Side chains at the interface between a minibinder and a pentapeptide repeat protein

A histidine sits among the loops of a pentapeptide repeat-containing protein from Roseomonas, in a site that also offers aromatic rings, a leucine and several charged side chains. This protein is the target for a series of variants of an 88-residue minibinder.

Target sequence: MSDIPLAIAAPLRPGEVVELRGRRIEVPLDLSGRALGHLDLRGTVFAAPLRLAGTVFEGLAWFQDCRFEGGIDASGARFDRDARFDGAVFERQARFSGAEFRGTASFDGARFAALAELDHAVAFGNLSCDSARFADSVTLQDTECLGGFWCNAARFDGRVDLRGLEVHGRIWLRGASGEKGPEALLREITAYGFSWT

Starting binder sequence: PTKYEVFHLVGRALIKARITKYDLELVEDETPDGLKAVSRIFLSDGSTIRVWPTEDPDRVRILTSSGRHWEVEATEESIVAVFREIMS

Structure prediction before any mutation:
């Protein structure tokens, strides 16, 4: 085993960023319940399960263009700043149930090949899935977006469960497609703010 | 309460006061109390409501764009009462 797990979990000096870009991690990585600093993991392939249950990301969490071949469990994780999964590929179940996003949570352009669980989450900033593709089921059941919920041009090829989803900020659903169109999706959302279909 | 707890309380208060068609955001903003983490509500009529914690950890200040102001307990019930007064 390389020192990658220890390097990620190590306390950071002020302003320090752990840069592990473009790596391939062949072994299961369990960081559950840990507090992590600033991480730049863009383009990394997680060939085995990544466990982040209850993990606290105290700094920026950059997972843009990552590939999660073994699945990811971020249930109950807390992202104190932006959580960036832009362009990421989730080849197995992606679990963010109960996660707390204090900054922007971006899944823009991400591809979910299997079940995507974003249920029971709290997003204090914008939760964005613009141009995301959900090849299988996705649930946002009972998620509370205090910021916006953006799914422009998102593609929902499987079942979509939005029961109890509450959105205070702006809802953007223009160009959303798949099992349900933008108007059908909006009818399932409890929308307190402005919406665009 | 933390800025996130205040923000969450404001969101719940909007629901309970049955206020709809707004933008809600947590931003750093200049206030009469200086630069604060403000829960800002932008209403459909163009007016705003801003809520932020005071020096007293158990209280918040509320200010409308028309200049009306309150200082109340940092609770859902107190904030709802103010929101209802604003909307009456």
């Amino acid at each position: 085993m390389s020192d990658i797990p220890l390097a990620i979990a190590a306390p950071l000096r002020p302003g320090e960023v752990v840069e592990l870009r473009g790596r391939r991690i062949e072994v299961p990585l369990d960081l559950s319940g840990r507090a992590l600093g600033h991480l730049d993991l863009r383009g990394t392939v997680f060939a085995a399960p990544l466990r982040l249950a209850g993990t606290v990301f105290e700094g920026l969490a950059w997972f843009q263009d990552c590939r999660f071949e073994g699945g990811i469990d971020a249930s109950g994780a807390r992202f104190d700043r932006d959580a960036r999964f832009d362009g990421a590929v989730f080849e197995r179940q992606a679990r963010f149930s109960g996660a707390e996003f204090r900054g922007t949570a971006s899944f823009d352009g991400a591809r979910f090949a299997a079940l995507a669980e974003l249920d029971h989450a709290v997003a204090f900033g914008n939760l964005s899935c613009d141009s995301a593709r959900f090849a299988d089921s996705v649930t946002l059941q009972d998620t509370e977006c205090l910021g916006g919920f953006w799914c422009n041009a998102a593609r929902f090829d499987g079942r979509v469960d939005l029961r109890g989803l509450e959105v205070h900020g702006r809802i953007w659903l223009r160009g959303a497609s798949g099992e349900k169109g933008p108007e059908a999706l909006l009818r399932e959302i409890t929308a307190y703010g402005f919406s665009w279909t | 309460p933390t800025k996130y707890e205040v923000f969450h309380l404001v969101g719940r208060a909007l629901i309970k006061a049955r206020i709809t068609k707004y933008d809600l955001e947590l931003v750093e903003d200049e206030t009469p109390d200086g630069l604060k983490a403000v829960s800002r509500i932008f209403l459909s009529d163009g007016s705003t409501i801003r809520v932020w914690p005071t020096e007293d950890p158990d209280r918040v200040r509320i200010l409308t764009s028309s200049g009306r102001h309150w200082e109340v307990e940092a609770t859902e019930e107190s904030i709802v009462a103010v929101f209802r007064e604003i909307m009456s």

Nothing here was measured: every structure and outcome comes from computational prediction.

That histidine is H168, and the starting binder rests I15, Y22 and L24 against it. The binder's first helix also lays Y4, F7 and H8 across a patch formed by the target's R102, F124, E144 and L146. The loop and strand that follow, at positions 21 to 24, run beside the target's H168, R170, Y192 and F194. Swaps are always in the binder, and residues numbered above 100 always belong to the target. Each round is compared with the parent, the best design up to that point.

1. What happens with H to V at position 8 and K to L at position 21? H8 hydrogen-bonds to E144 and leans on L146, while K21 pairs its backbone with Y192 and touches F194. The variant comes out far behind in the prediction, and the start remains the parent. No reliable placement on the target emerges. Valine cannot replace the hydrogen bond to E144, which may matter, but the two swaps are not separated.

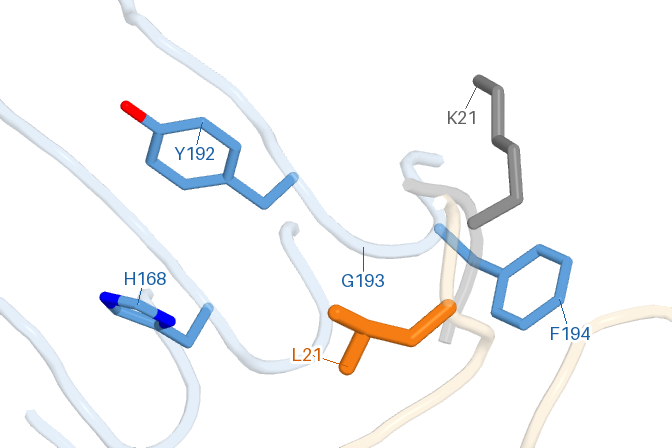
K to L at position 21, overlaid on the parent's pose near target H168, Y192 and F194, with the old side chain gray, the new one orange and target residues blue. Here and below, any dashes link polar atoms that lie close in one sampled model; some don't hold up in repeat predictions, and the text doesn't count them.

2. How does the binder fare with H to D at position 8, G to H at position 11 and K to S at position 21? H8 meets E144 and L146, G11 just grazes L146 and H168, and K21 lies along Y192 and F194. The prediction puts this set far behind, with no dependable pose. Aspartate would bring a negative charge near E144, and histidine may crowd the space that glycine leaves open, though neither explanation is tested alone.

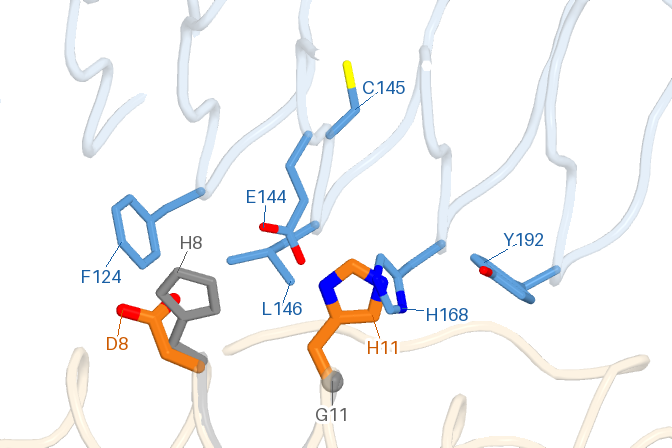
H to D at position 8 and G to H at position 11, overlaid on the parent's pose near target E144, L146 and H168.

3. What follows from Y to F at position 4 and F to Q at position 7? Y4 rests against R102 and F124, and F7 against F124 and L146. This pair comes out far ahead in the prediction and becomes the parent. Both new residues keep those neighbours, and Q7 adds a hydrogen bond to the backbone of L146. Elsewhere, backbone hydrogen bonds appear between Y22 and Y192 and between L24 and H168, while the binder's R12 loses its salt bridge to E144. The glutamine amide may help seat the helix, but the gain belongs to the two swaps together.

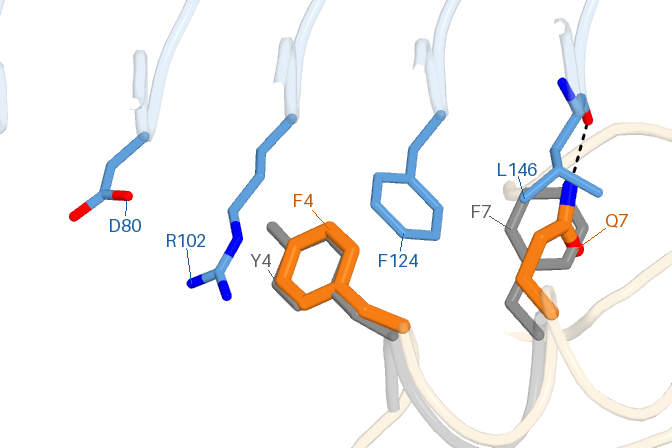
Y to F at position 4 and F to Q at position 7, with target R102, F124 and L146.

4. Where do F to H at position 4, L to F at position 26 and F to Y at position 42 leave the design? F4 lies on R102 and F124, whereas L26 only brushes F124 and F42 only brushes F194. The variant lands far behind in the prediction. H4 keeps the same partners, F26 settles against F124, and Y42 stays marginal. K21 gains contact with F194, but D23 loses it, and Y22 loses its backbone bond to Y192. A more polar ring at position 4 or the altered loop contacts could be responsible.

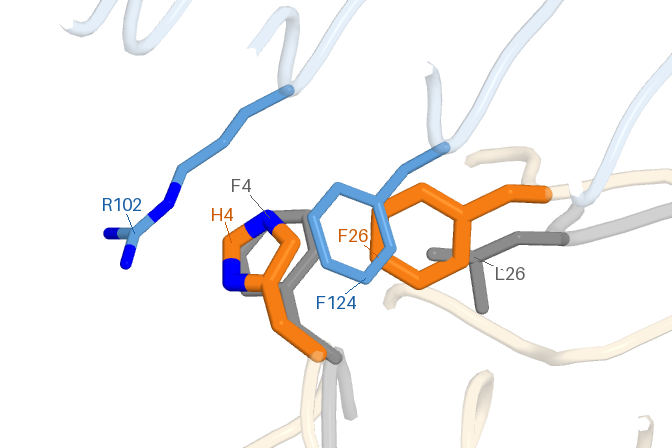
F to H at position 4 and L to F at position 26, with target R102 and F124.

5. What is the effect of F to Y at position 4, Q to M at position 7 and I to T at position 15? F4 and Q7 share F124, Q7 bonds to the L146 backbone, and I15 spans H168 and Y192. Together they come out far behind in the prediction. Y4 and M7 preserve the packing, but methionine gives up the hydrogen bond, and T15 reaches only Y192. Either loss could contribute.

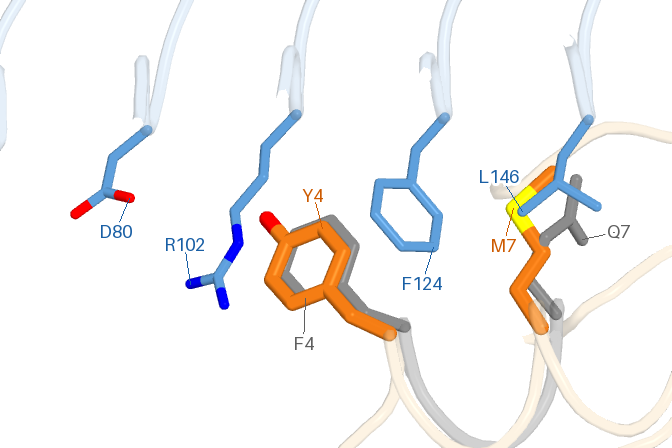
Q to M at position 7 and F to Y at position 4, with target R102, F124 and L146.

6. What comes of F to D at position 4 with L to S at position 24? F4 covers R102 and F124, and L24 both rests on H168 and pairs with its backbone. In the prediction the variant falls far behind, and its position on the target is uncertain. Both swaps trade a sizeable hydrophobic group for a small polar one, probably leaving too little nonpolar surface to bury.

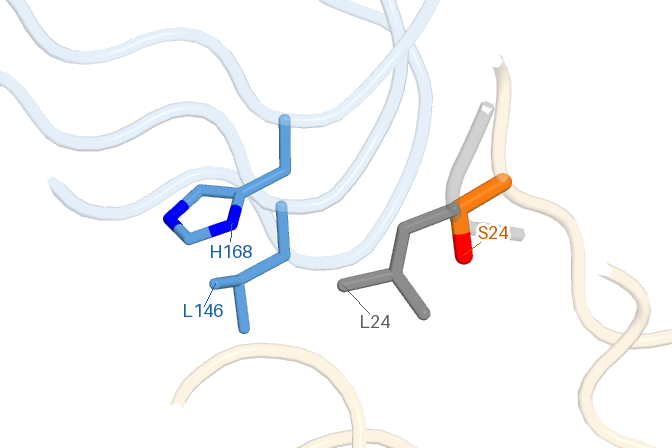
L to S at position 24, with target L146 and H168.

7. How do F to D at position 4, Y to F at position 22 and D to K at position 23 compare with the parent? F4 touches R102 and F124, Y22 hydrogen-bonds to H168 and lies against Y192, and D23 forms a salt bridge with R170. They come out far behind in the prediction, without a trustworthy pose. Possible causes include the missing ring at position 4, the missing hydroxyl at 22 and a positive charge facing R170.

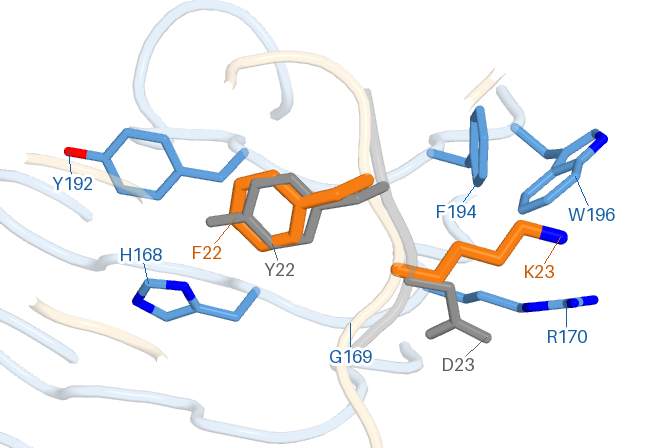
Y to F at position 22 and D to K at position 23, overlaid on the parent's pose near target H168, R170, Y192 and F194.

8. What does I to T at position 15 do alone? I15 sits against both H168 and Y192. This single swap leaves the design far behind in the prediction. T15 holds on to Y192 but loses H168, suggesting that the larger, wholly nonpolar side chain is needed to bridge the two rings. This swap could also account for round 5, so that result says little about its other swaps.

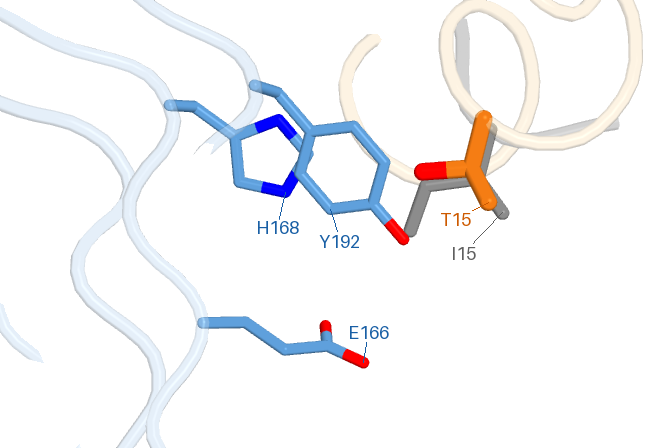
I to T at position 15, with target E166, H168 and Y192.

9. What about H to N at position 8, T to M at position 20 and L to I at position 43? H8 engages E144 and L146, while T20 and L43 make only glancing contact with Y192 and F194, respectively. The combination is far behind in the prediction and finds no convincing placement. Asparagine can donate a hydrogen bond but may be too short to reach E144, although the other swaps cannot be cleared.

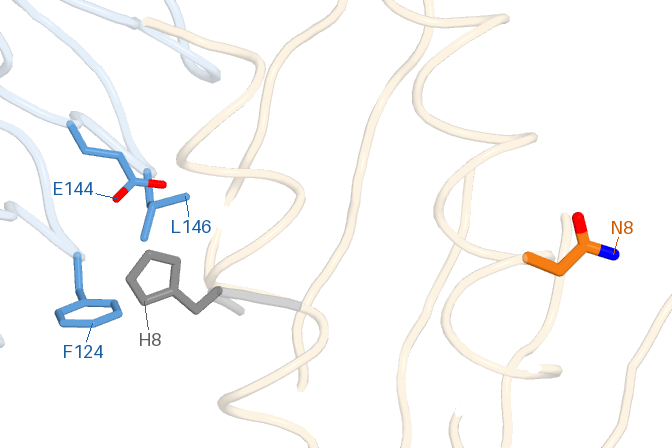
H to N at position 8, overlaid on the parent's pose near target F124, E144 and L146.

10. What results from F to L at position 4, G to L at position 11 and L to G at position 43? F4 contacts R102 and F124, G11 skims L146 and H168, and L43 skims F194. The prediction places the variant far behind and leaves its pose unresolved. Leucine at 11 may hold the helix away from the target, glycine may loosen the binder's second strand, and position 4 loses its flat ring.

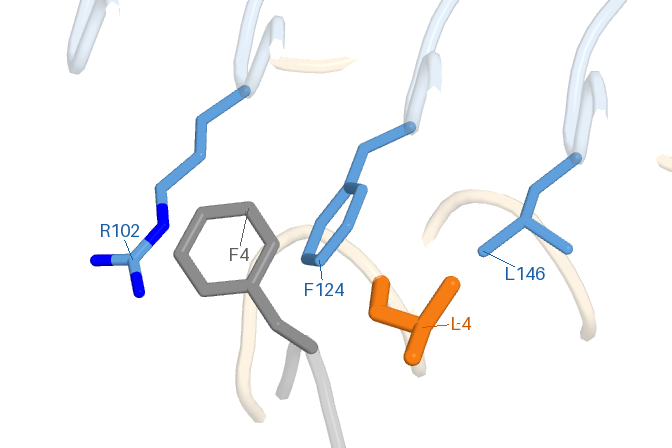
F to L at position 4, with target R102, F124 and L146.

11. How does Y to W at position 22 turn out? Y22 lies against H168 and Y192, hydrogen-bonds to H168, and pairs its backbone with Y192 and F194. The variant comes out about level in the prediction, so the parent keeps tyrosine. W22 retains the packing, the bond to H168 and the pairing with Y192, and it gains a bond to the H168 backbone while losing the one to F194. Nearby, K21 trades its bond to Y192 for contact with F194, and the binder's S44 leaves F194. Another aromatic side chain able to donate a hydrogen bond apparently does much the same job.

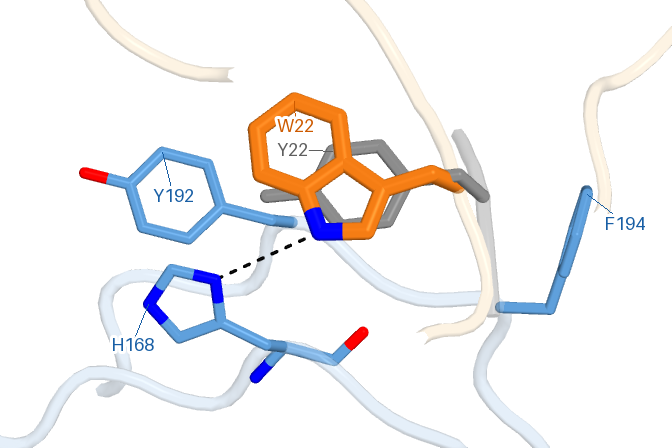
Y to W at position 22, with target H168, Y192 and F194.

12. What happens with F to W at position 4, Y to V at position 22 and L to N at position 24? F4 meets R102 and F124, Y22 meets H168 and Y192, and L24 also lies on H168. This set comes out far behind in the prediction, with no reliable arrangement of the two chains. Valine and asparagine probably strip away much of the cover around H168, and the effect of the larger ring at position 4 cannot be separated.

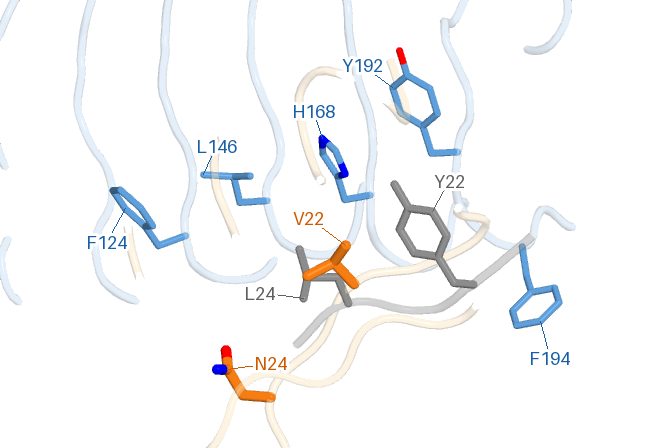
L to N at position 24 and Y to V at position 22, overlaid on the parent's pose near target L146, H168 and Y192.

13. Where does D to Q at position 23 leave the binder? D23 forms a salt bridge with R170, hydrogen-bonds to its backbone, and touches F194. The swap comes out behind in the prediction. Q23 still rests against R170 and F194, but both polar links are gone. The carboxylate therefore seems to supply something that a longer, neutral amide does not.

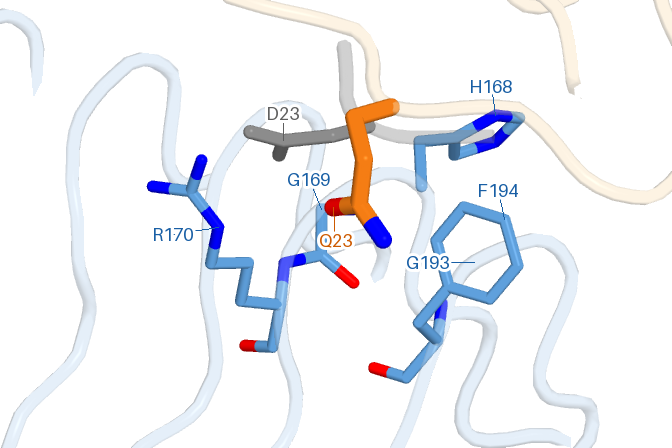
D to Q at position 23, with target R170 and F194.

14. What is the effect of H to R at position 8? H8 hydrogen-bonds to E144 and leans on L146. Arginine comes out ahead in the prediction and is carried forward. R8 makes a salt bridge with E144 and stretches over V122, F124 and L146. Its positive tip and long stem plausibly suit an acid that sits beside a hydrophobic patch.

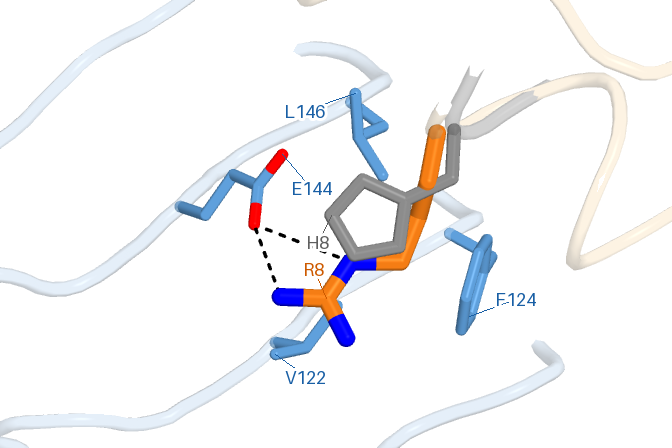
H to R at position 8, with target V122, F124, E144 and L146.

15. What follows from R to H at position 8, F to T at position 42 and V to A at position 80? R8 pairs with E144 and covers V122, F124 and L146, F42 hardly reaches F194, and V80, in the second helix, has no consistent target contact. The prediction puts this trio ahead, making it the parent. H8 hydrogen-bonds to E144 and lies against it and L146, and L24 gains contact with L146. T42 stays marginal and A80 still has no steady partner. Since histidine alone trailed arginine, the gain probably comes from one or both of the other swaps, but their contacts do not explain it.

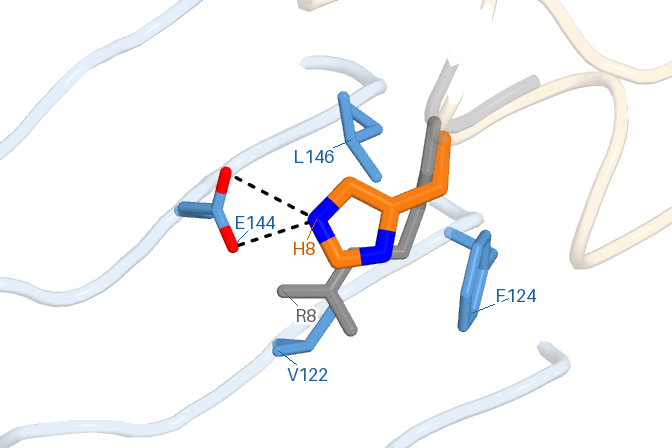
R to H at position 8, with target V122, F124, E144 and L146.

16. How does F to Q at position 4 fare alone? F4 rests on R102 and F124. The design drops far behind in the prediction, even though Q4 touches the same residues. The kind of contact probably matters here, because a phenyl ring offers a broad nonpolar face to another ring and to an arginine, which a flexible amide cannot match.

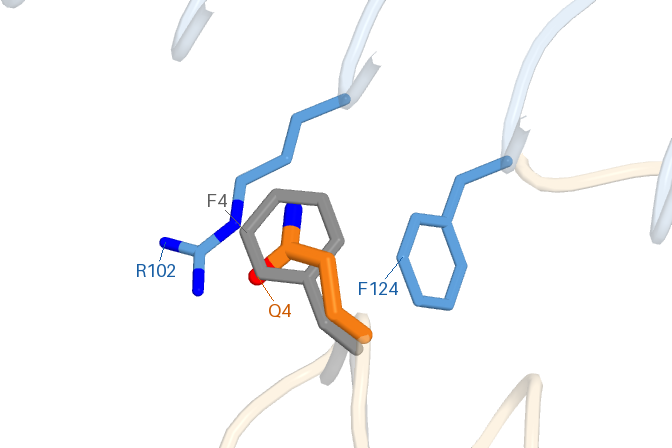
F to Q at position 4, with target R102 and F124.

17. What comes of H to M at position 8 with T to Y at position 20? H8 bonds to E144 and touches L146, while T20 only brushes Y192. The pair comes out behind in the prediction. M8 lies on F124 and L146 and Y20 on Y192, but the bond to E144 disappears and L24 loses L146. The added packing seems not to repay these losses, though neither swap is isolated.

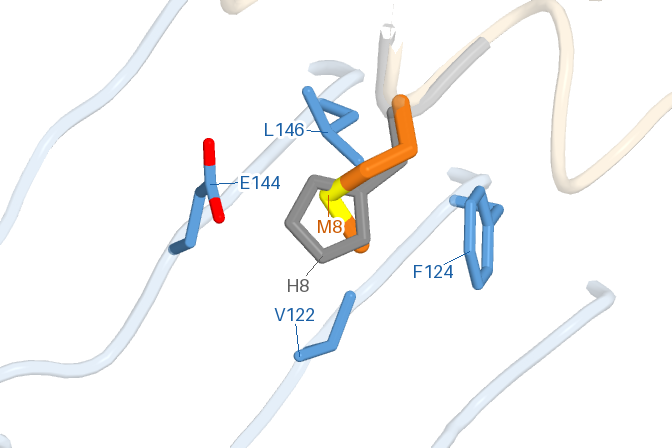
H to M at position 8, with target F124, E144 and L146.

18. What about K to W at position 21 with L to H at position 24? K21 pairs its backbone with Y192, and L24 pairs with H168 while resting on it and L146. In the prediction this variant comes out far behind, and the parent stands. Both backbone pairings survive, W21 reaches F194, and H24 exchanges packing against L146 for a hydrogen bond to its backbone. R12 also gains a salt bridge with E166, and D23 a bond to the R170 backbone. These added contacts do not explain the result, though burying a polar ring in place of leucine may be costly.

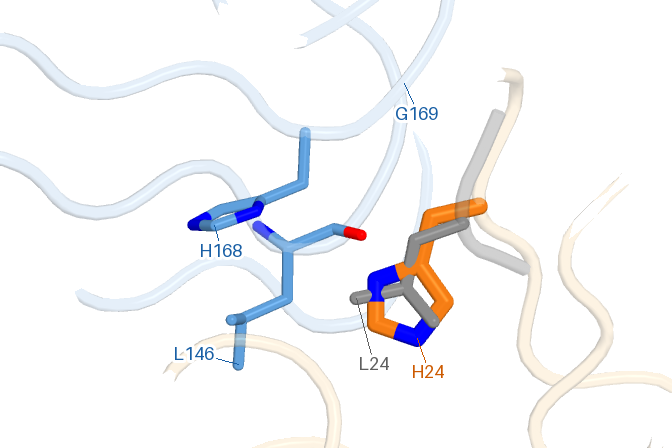
L to H at position 24, with target L146, H168 and G169.

The best design overall is the one from round 15, which has a confidently modelled interface and comes out far ahead of the start in the prediction. It carries Y to F at position 4, F to Q at position 7, F to T at position 42 and V to A at position 80.

Final binder sequence: PTKFEVQHLVGRALIKARITKYDLELVEDETPDGLKAVSRITLSDGSTIRVWPTEDPDRVRILTSSGRHWEVEATEESIAAVFREIMS

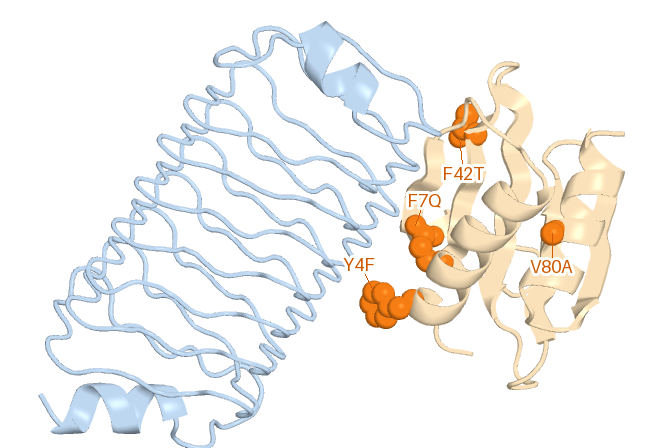
The whole final complex, with the target pale blue, the binder pale orange and side chains that differ from the start as orange spheres.

Along the binder's first helix, the predictions favor phenylalanine at position 4 against the target's R102 and F124, together with glutamine at 7 to reach the L146 backbone, although glutamine is never tested alone. They favor histidine or arginine at 8 as a partner for E144, with arginine ahead in the direct comparison, and isoleucine at 15 to span H168 and Y192.

In the loop and strand, the favored designs pair the backbone of positions 21, 22 and 24 with the target. They have tyrosine or tryptophan at 22 against H168, aspartate at 23 facing R170, and leucine at 24 against L146 and H168. The clearest things to avoid are the single swaps that fall behind in the prediction: a polar amide at 4, a smaller polar residue at 15 and a neutral amide at 23. Bulk at 11, polar residues at 24 and side chains at 8 that cannot engage E144 also look unfavorable, but that evidence comes only from combined swaps.